Client: The target is subunit F of an archaeal V-type ATP synthase: MNKMAVIGDSETVLPYKAFGFMTFSTTSAECDGIIRKLMSDEEYRIIFIMEEYAEALRDVLKELRASERTFPIVIEVPGIRGSKGNGQEKIKKIVERAVGMDIFSKED

My starting design is an 83-residue minibinder: SWKKKLKELISPSFDYYFENYDPEELAELLIEIVEENEDEEYDEIVEKAAKELKKYSDKPFKDLRKFARAMVELYFIFEEAAQ

Co-folded model of the target and the binder:
Amino acid sequence: MNKMAVIGDSETVLPYKAFGFMTFSTTSAECDGIIRKLMSDEEYRIIFIMEEYAEALRDVLKELRASERTFPIVIEVPGIRGSKGNGQEKIKKIVERAVGMDIFSKED
Amino acid sequence: SWKKKLKELISPSFDYYFENYDPEELAELLIEIVEENEDEEYDEIVEKAAKELKKYSDKPFKDLRKFARAMVELYFIFEEAAQ
Repeated sequence: MNKMAVIGDSETVLPYKAFGFMTFSTTSAECDGIIRKLMSDEEYRIIFIMEEYAEALRDVLKELRASERTFPIVIEVPGIRGSKGNGQEKIKKIVERAVGMDIFSKED
Repeated sequence: SWKKKLKELISPSFDYYFENYDPEELAELLIEIVEENEDEEYDEIVEKAAKELKKYSDKPFKDLRKFARAMVELYFIFEEAAQ
């Protein structure tokens, strides 16, 4: 009932496993089918989507907004290779702090 | 400790939604609001959080309320898991 999901490319979703998220590594072409399955599953209250996939999900997000459903709540997150240039370093730093390891590079 | 993990989890979302502000500070503010008001009704906690976050964003309030609801939901999920 309180499951959390994240949908994105493999590198972006991986850190969320440490926080108990169900991770769905996919592509822009395939993500619509995945999110629609998750929306039909009453166990997911929160779904994170990589911002780069938001355009591909425009129709399903409009449907959700129009439905007035409280759940699932869909939130965009930055991809590790985000166009603003800050997502990769911020995600990497968060994972390193959360797990106490240098998985990607040297610690601060 | 679970609040520190929660802050780390949600900070990238705050960075995305609140471009001109320190995402860790806003995440901490959200967590403090929920903690200070945890005895209130769920929807009231969400409204208070969204109202405060509106000070930092030009996004429509409806969108900020949805964001705040997700953050509040995560707070209670993490709190429940921590016992």

Where does it sit?

Consultant: All structures and binding effects here come from computation, not from experiment. The site centers on the target's strand residues M4, I46, F48, I73 and I75, flanked by helical Y16 and F19 and by loop residues F21, R45 and F71. The binder meets it mainly with helices 1 and 4.

Client: What happens with E to D at position 24 and L to Y at position 74?

Consultant: This mutant is predicted to be deleterious, with no reliable placement on the target. The binder's E24, in helix 2, has no stable contact, whereas its L74, in helix 4, lies against the target's I46 and F48. A larger, more polar tyrosine may fit that greasy patch poorly, though neither mutation is tested alone.

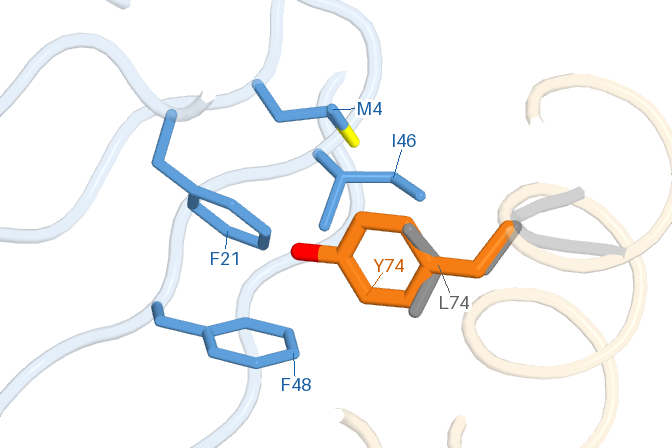
L to Y at binder position 74, overlaid on the earlier pose near target M4, F21, I46 and F48, with the old side chain gray, the new one orange and target residues blue. In every panel, a dashed line is a polar contact in that particular model; the text goes by what most predictions agree on, which may be fewer bonds.

Client: How about E to R at position 8, L to N at position 9 and F to G at position 67?

Consultant: The combination is predicted to be deleterious, and its pose is uncertain. The binder's E8 and F67 only graze the target, but its L9, in helix 1, nestles among the target's Y16, F19 and F21. Polar asparagine probably suits those rings badly, and glycine could also loosen helix 4.

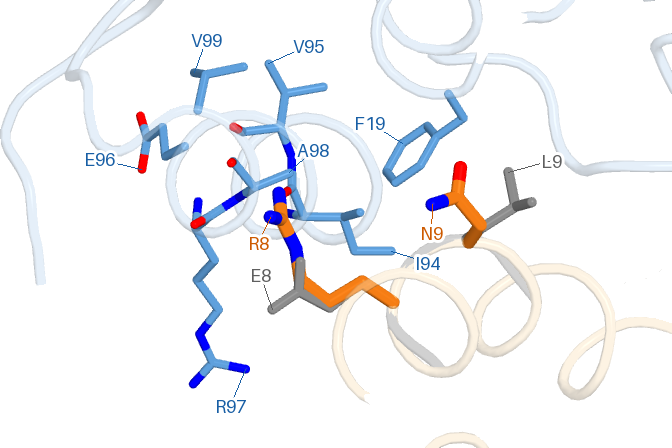
The mutations at binder positions 8 and 9, overlaid on the earlier pose near target F19 and I94 through V99.

Client: And D to A at position 63 with F to E at position 78?

Consultant: These are predicted to be neutral, so the template, our best design so far, stays. Position 63 has no lasting contact either way. The binder's F78 touches the target's M4 and the glutamate does not, which suggests that this contact is dispensable here.

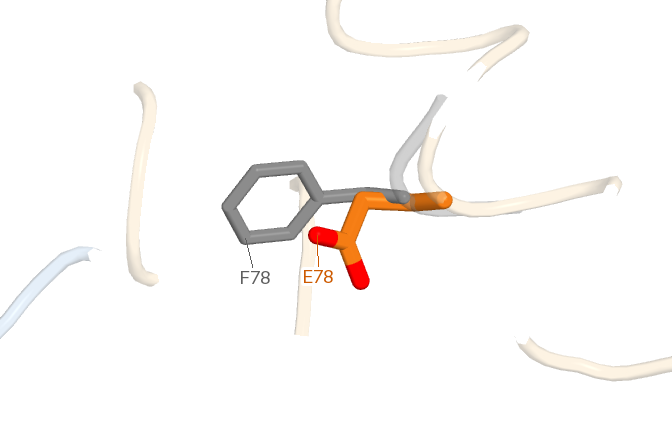
F to E at binder position 78, with no target residue close enough to draw.

Client: Suppose we put E to K at position 73 and E to K at position 80.

Consultant: The pair is predicted to be deleterious, leaving no trustworthy pose. In helix 4, the binder's E73 rests on the target's R45, I46 and F71 and forms a salt bridge with R45, while its E80 skims the target's N2. Added positive charge plausibly repels that arginine.

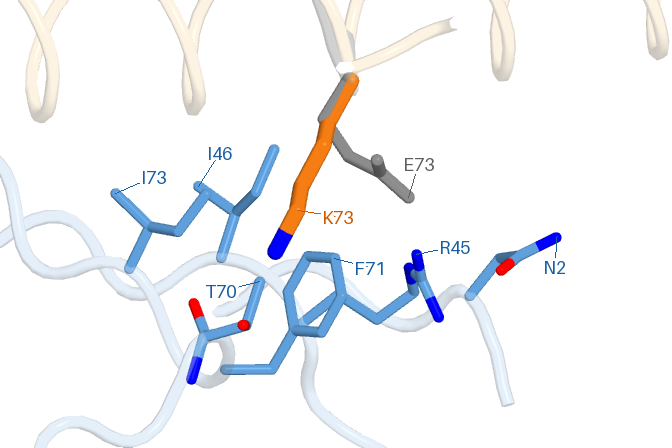
E to K at binder position 73, overlaid on the earlier pose near target R45, I46 and F71.

Client: What about K to R at position 5 and F to E at position 67?

Consultant: This mutant is predicted to be deleterious and cannot be placed with confidence. The binder's K5 just brushes the target's F19, and its F67 the target's I75. Such light contacts explain little, though a charge near I75 may be unwelcome.

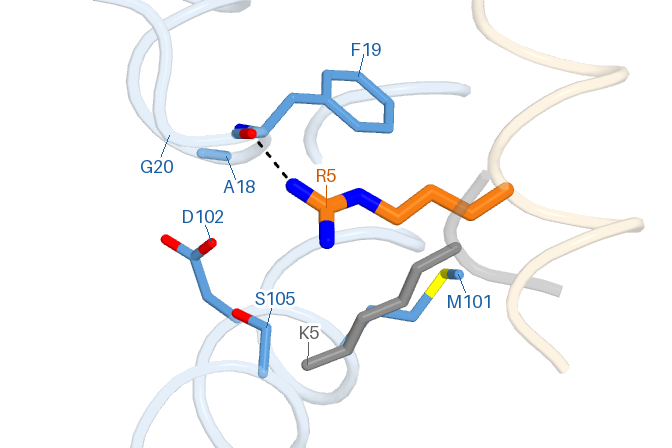
K to R at binder position 5, near target A18, F19 and G20.

Client: What do S to M at position 11 and P to Q at position 12 do?

Consultant: They are predicted to be strongly beneficial, and this mutant becomes the template. Position 11 makes no persistent contact before or after. At position 12, proline lies on the target's P78 and I94, whereas glutamine lies on its F19. The pose shifts: the binder's K5 now leans on F19 and hydrogen-bonds to the target's A18 backbone, and its K66 bonds to the target's V74 backbone. The binder's Y16 lets go of the target's E51 and E76. Removing a proline may let helix 1 reseat, but the credit belongs to the pair.

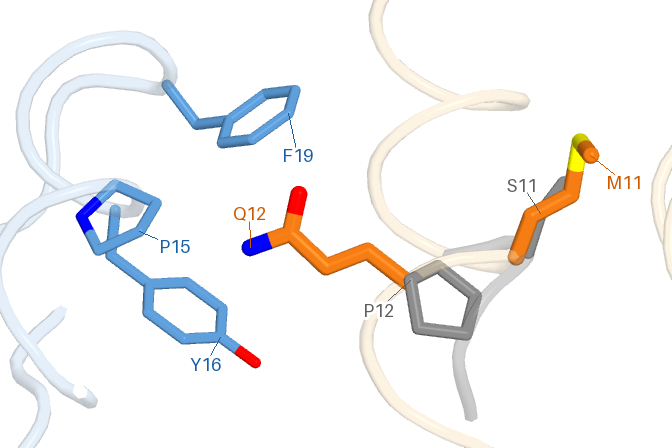
The mutations at binder positions 11 and 12, near target P15, Y16 and F19.

Client: How do R to G at position 69 and F to M at position 76 fare?

Consultant: They are predicted to be strongly deleterious, with no dependable pose. The binder's R69 covers the target's I73 and hydrogen-bonds to its T70 backbone, while the binder's F76 hardly reaches the target's R45. Glycine cannot replace that long side chain and may weaken helix 4 too.

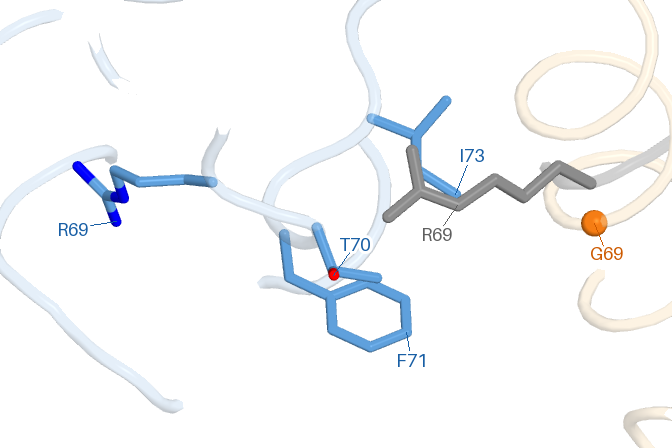
R to G at binder position 69, near target R69, T70, F71 and I73.

Client: Consider D to W at position 15, E to Q at position 73 and I to L at position 77.

Consultant: Together they are predicted to be strongly deleterious. Tryptophan reaches the target's P78, G87 and I91, where aspartate has no stable partner, and leucine adds the target's N2 and I46 to isoleucine's M4 and R45. However, the pose shifts, and binder positions 73 and 80 both lose their salt bridges to R45. The extra packing apparently fails to compensate, though the cause is not isolated.

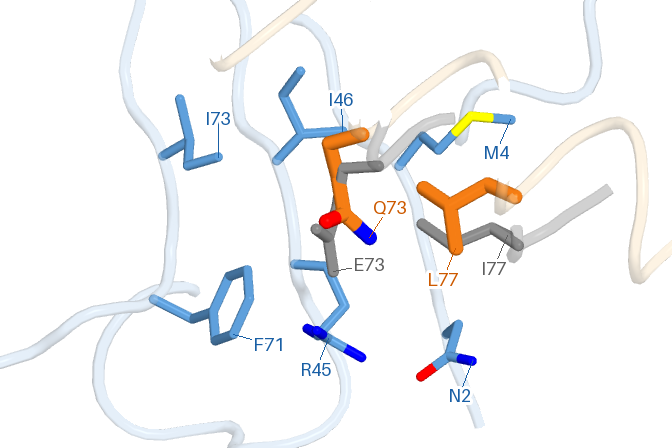
The mutations at binder positions 73 and 77, near target M4, R45, I46 and F71.

Client: What about S to L at position 13 and N to G at position 20?

Consultant: This pair is predicted to be beneficial and is carried into the template. In helix 1, serine's hydrogen bond to the target's Y16 gives way to leucine packing against the target's F48, a natural hydrophobic match. Loop position 20 stays out of contact. As the pose shifts, the binder's Y16 hydrogen-bonds to the target's E51 and meets its P78, and the binder's Y17 bonds to the target's E76 backbone. Helix 4 gives up some contacts, including its bond to the target's T70.

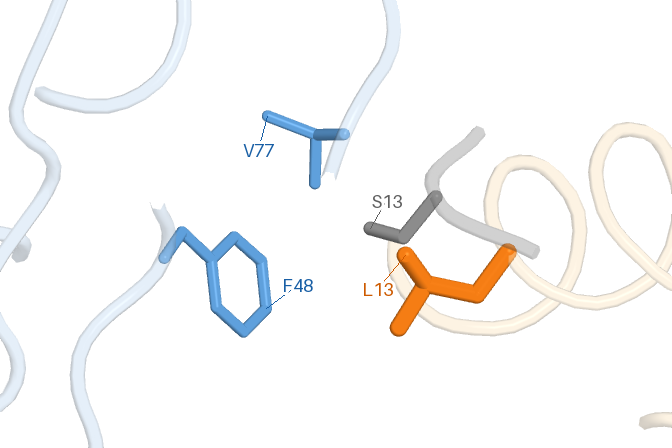
S to L at binder position 13, near target F48 and V77.

Client: And L to I at position 9, L to F at position 13 and E to K at position 73?

Consultant: That mutant is predicted to be strongly deleterious, and no clear pose emerges. Both leucines sit against target aromatics, where different branching or a bulkier ring might fit poorly. Lysine also replaces the salt bridge to the target's R45 with a like charge. Any of these could be responsible.

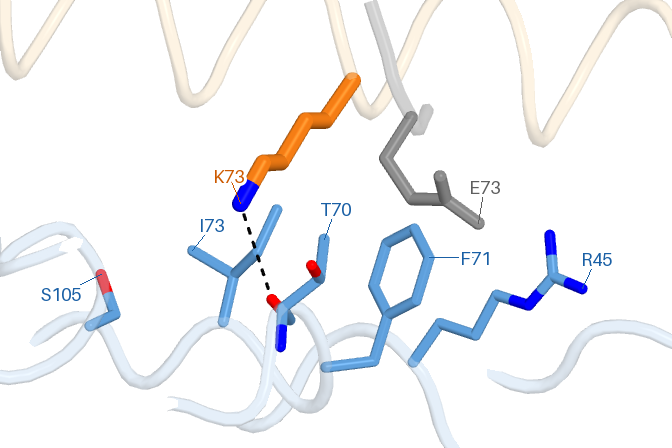
E to K at binder position 73, near target R45, F71 and I73.

Client: What if A to V at position 70 accompanies E to K at position 73?

Consultant: The effect is predicted to be strongly deleterious, with the placement uncertain. The binder's A70 sits against the target's I75, perhaps with little room for valine. The lysine beside the target's R45 is an equally plausible cause.

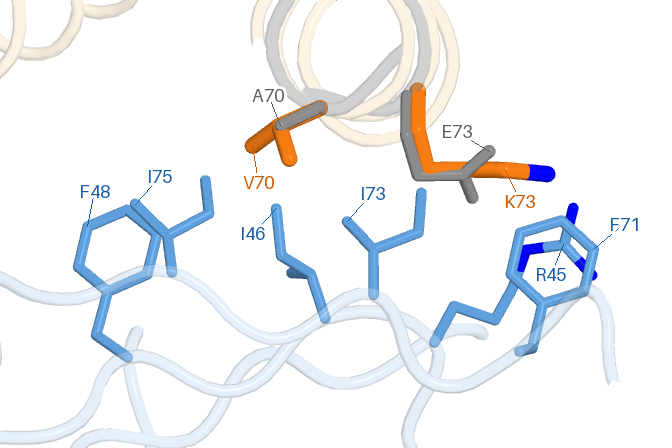
The mutations at binder positions 70 and 73, overlaid on the earlier pose near target R45, I73 and I75.

Client: How about E to P at position 19 and Y to E at position 42?

Consultant: These are predicted to be beneficial, and the template takes both. Loop position 19 has no regular contact either way. In helix 3, tyrosine grazes the target's F71, and glutamate grazes its R45 as well. The binder's K66 and A70 gain the target's I73, while its E73 trades packing on R45 and I73 for I46. A stiffer loop or more negative charge near R45 might help, but the contacts give no clear answer.

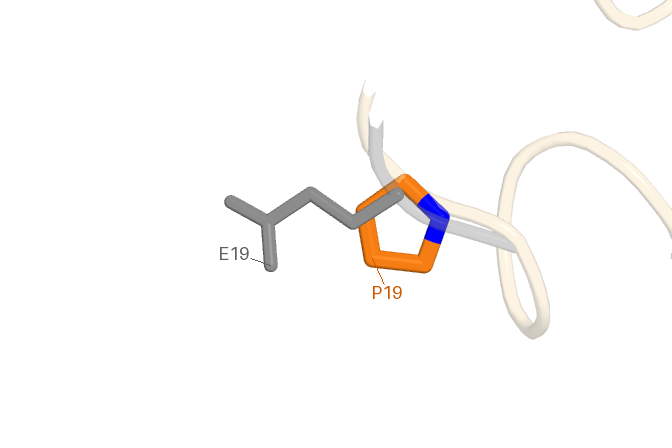
E to P at binder position 19, with no target residue near enough to show.

Client: What comes of L to F at position 9, A to L at position 70 and E to L at position 73?

Consultant: The trio is predicted to be strongly deleterious and yields no credible pose. Larger side chains may crowd the target's aromatics around position 9 and its I73 and I75 beside position 70. Leucine at 73 also cannot form the salt bridge to the target's R45. Their effects cannot be separated.

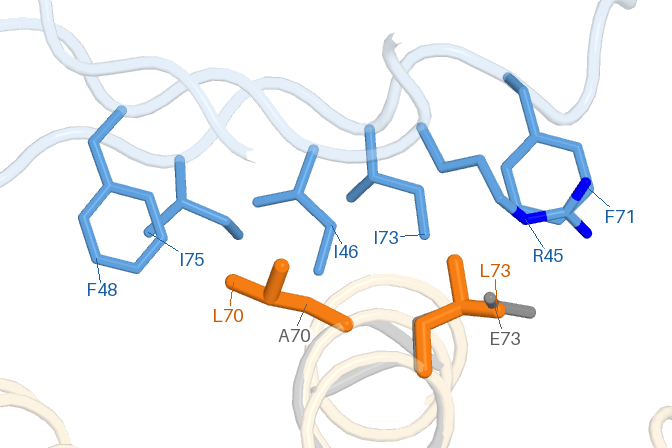
The mutations at binder positions 70 and 73, overlaid on the earlier pose near target R45, I46, I73 and I75.

Client: And Q to P at position 12, Y to H at position 17 and R to K at position 65?

Consultant: They are predicted to be neutral, so the template is unchanged. Histidine keeps tyrosine's packing on the target's I75 and its bond to the E76 backbone, although the pose shifts and the binder's K66 loses its backbone bond. Positions 12 and 65 lack stable contacts before and after. Proline's return is tolerated, so glutamine seems inessential in this setting.

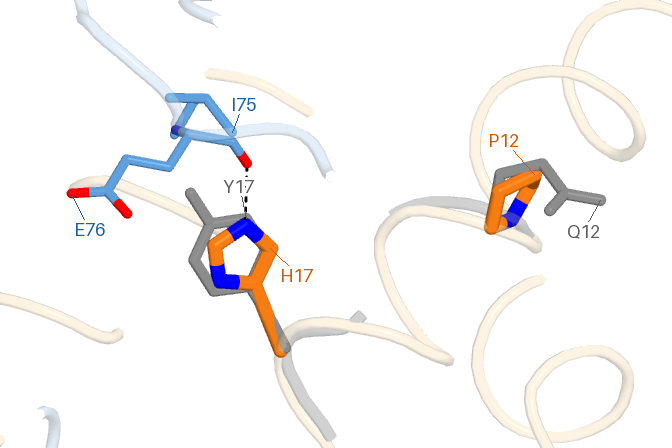
The mutations at binder positions 12 and 17, near target I75 and E76.

Client: What about E to S at position 8, K to P at position 62 and E to V at position 73?

Consultant: This mutant is predicted to be beneficial and becomes the template. Serine newly brushes the target's F19, and position 62 remains out of contact. Valine packs against the target's R45, I46 and F71, giving up the salt bridge, but the binder's E42 now pairs with R45. The work seems to be divided: valine covers a nonpolar patch while another residue answers the charge.

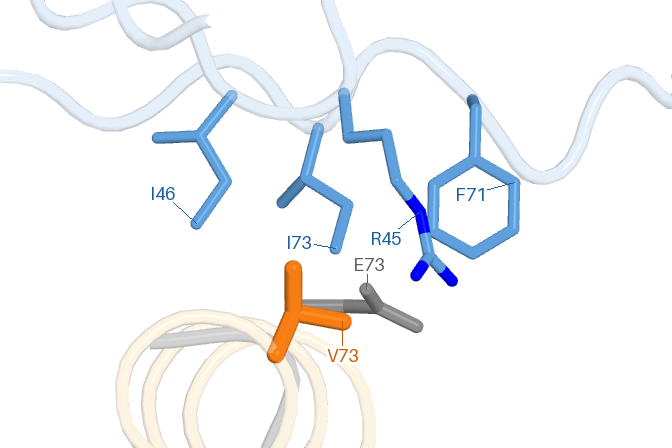
E to V at binder position 73, near target R45, I46, F71 and I73.

Client: How do L to E at position 9 and L to T at position 74 turn out?

Consultant: Jointly they are predicted to be strongly deleterious, leaving the pose unresolved. The binder's L9 lies among the target's Y16, F19 and F21, and its L74 on the target's M4 and I46. Burying a charge at one spot and a small polar group at the other is probably costly.

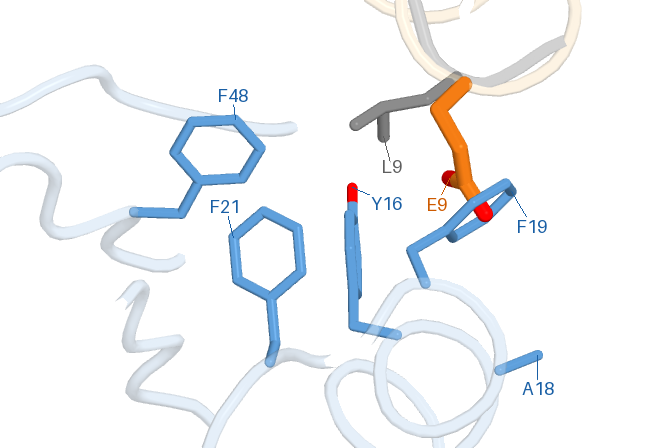
L to E at binder position 9, overlaid on the earlier pose near target Y16, F19 and F21.

Client: Which design is best overall?

Consultant: The current template, which is predicted to be far better than the start, with a confidently modelled interface. It carries S8, M11, Q12, L13, P19, G20, E42, P62 and V73: SWKKKLKSLIMQLFDYYFPGYDPEELAELLIEIVEENEDEEEDEIVEKAAKELKKYSDKPFPDLRKFARAMVVLYFIFEEAAQ

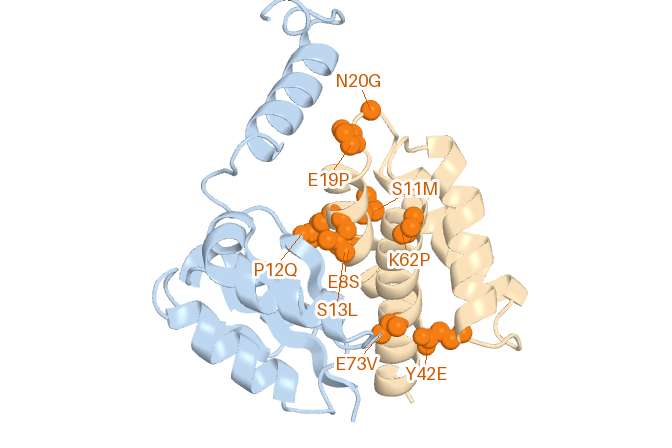
The final complex, with the target pale blue, the binder pale orange and side chains that differ from the start as orange spheres.

Client: So what does this target want from a binder?

Consultant: The predictions favor hydrophobic side chains of modest size: binder L9 among the target's Y16, F19 and F21, L13 on its F48, L74 on its M4 and I46, A70 against its I73 and I75, and V73 beside its I46 and F71. Around these, they favor an acid such as binder E42 facing the target's R45, a long side chain such as R69 over its I73, and hydrogen bonds from binder K5, Y16, Y17 and K66, mostly to the target's backbone.

They disfavor lysine at binder position 73, polar or bulkier residues at 9 and 74, extra bulk at 70, and glycine at 67 or 69. Because every mutant combines mutations, each of these preferences is an inference.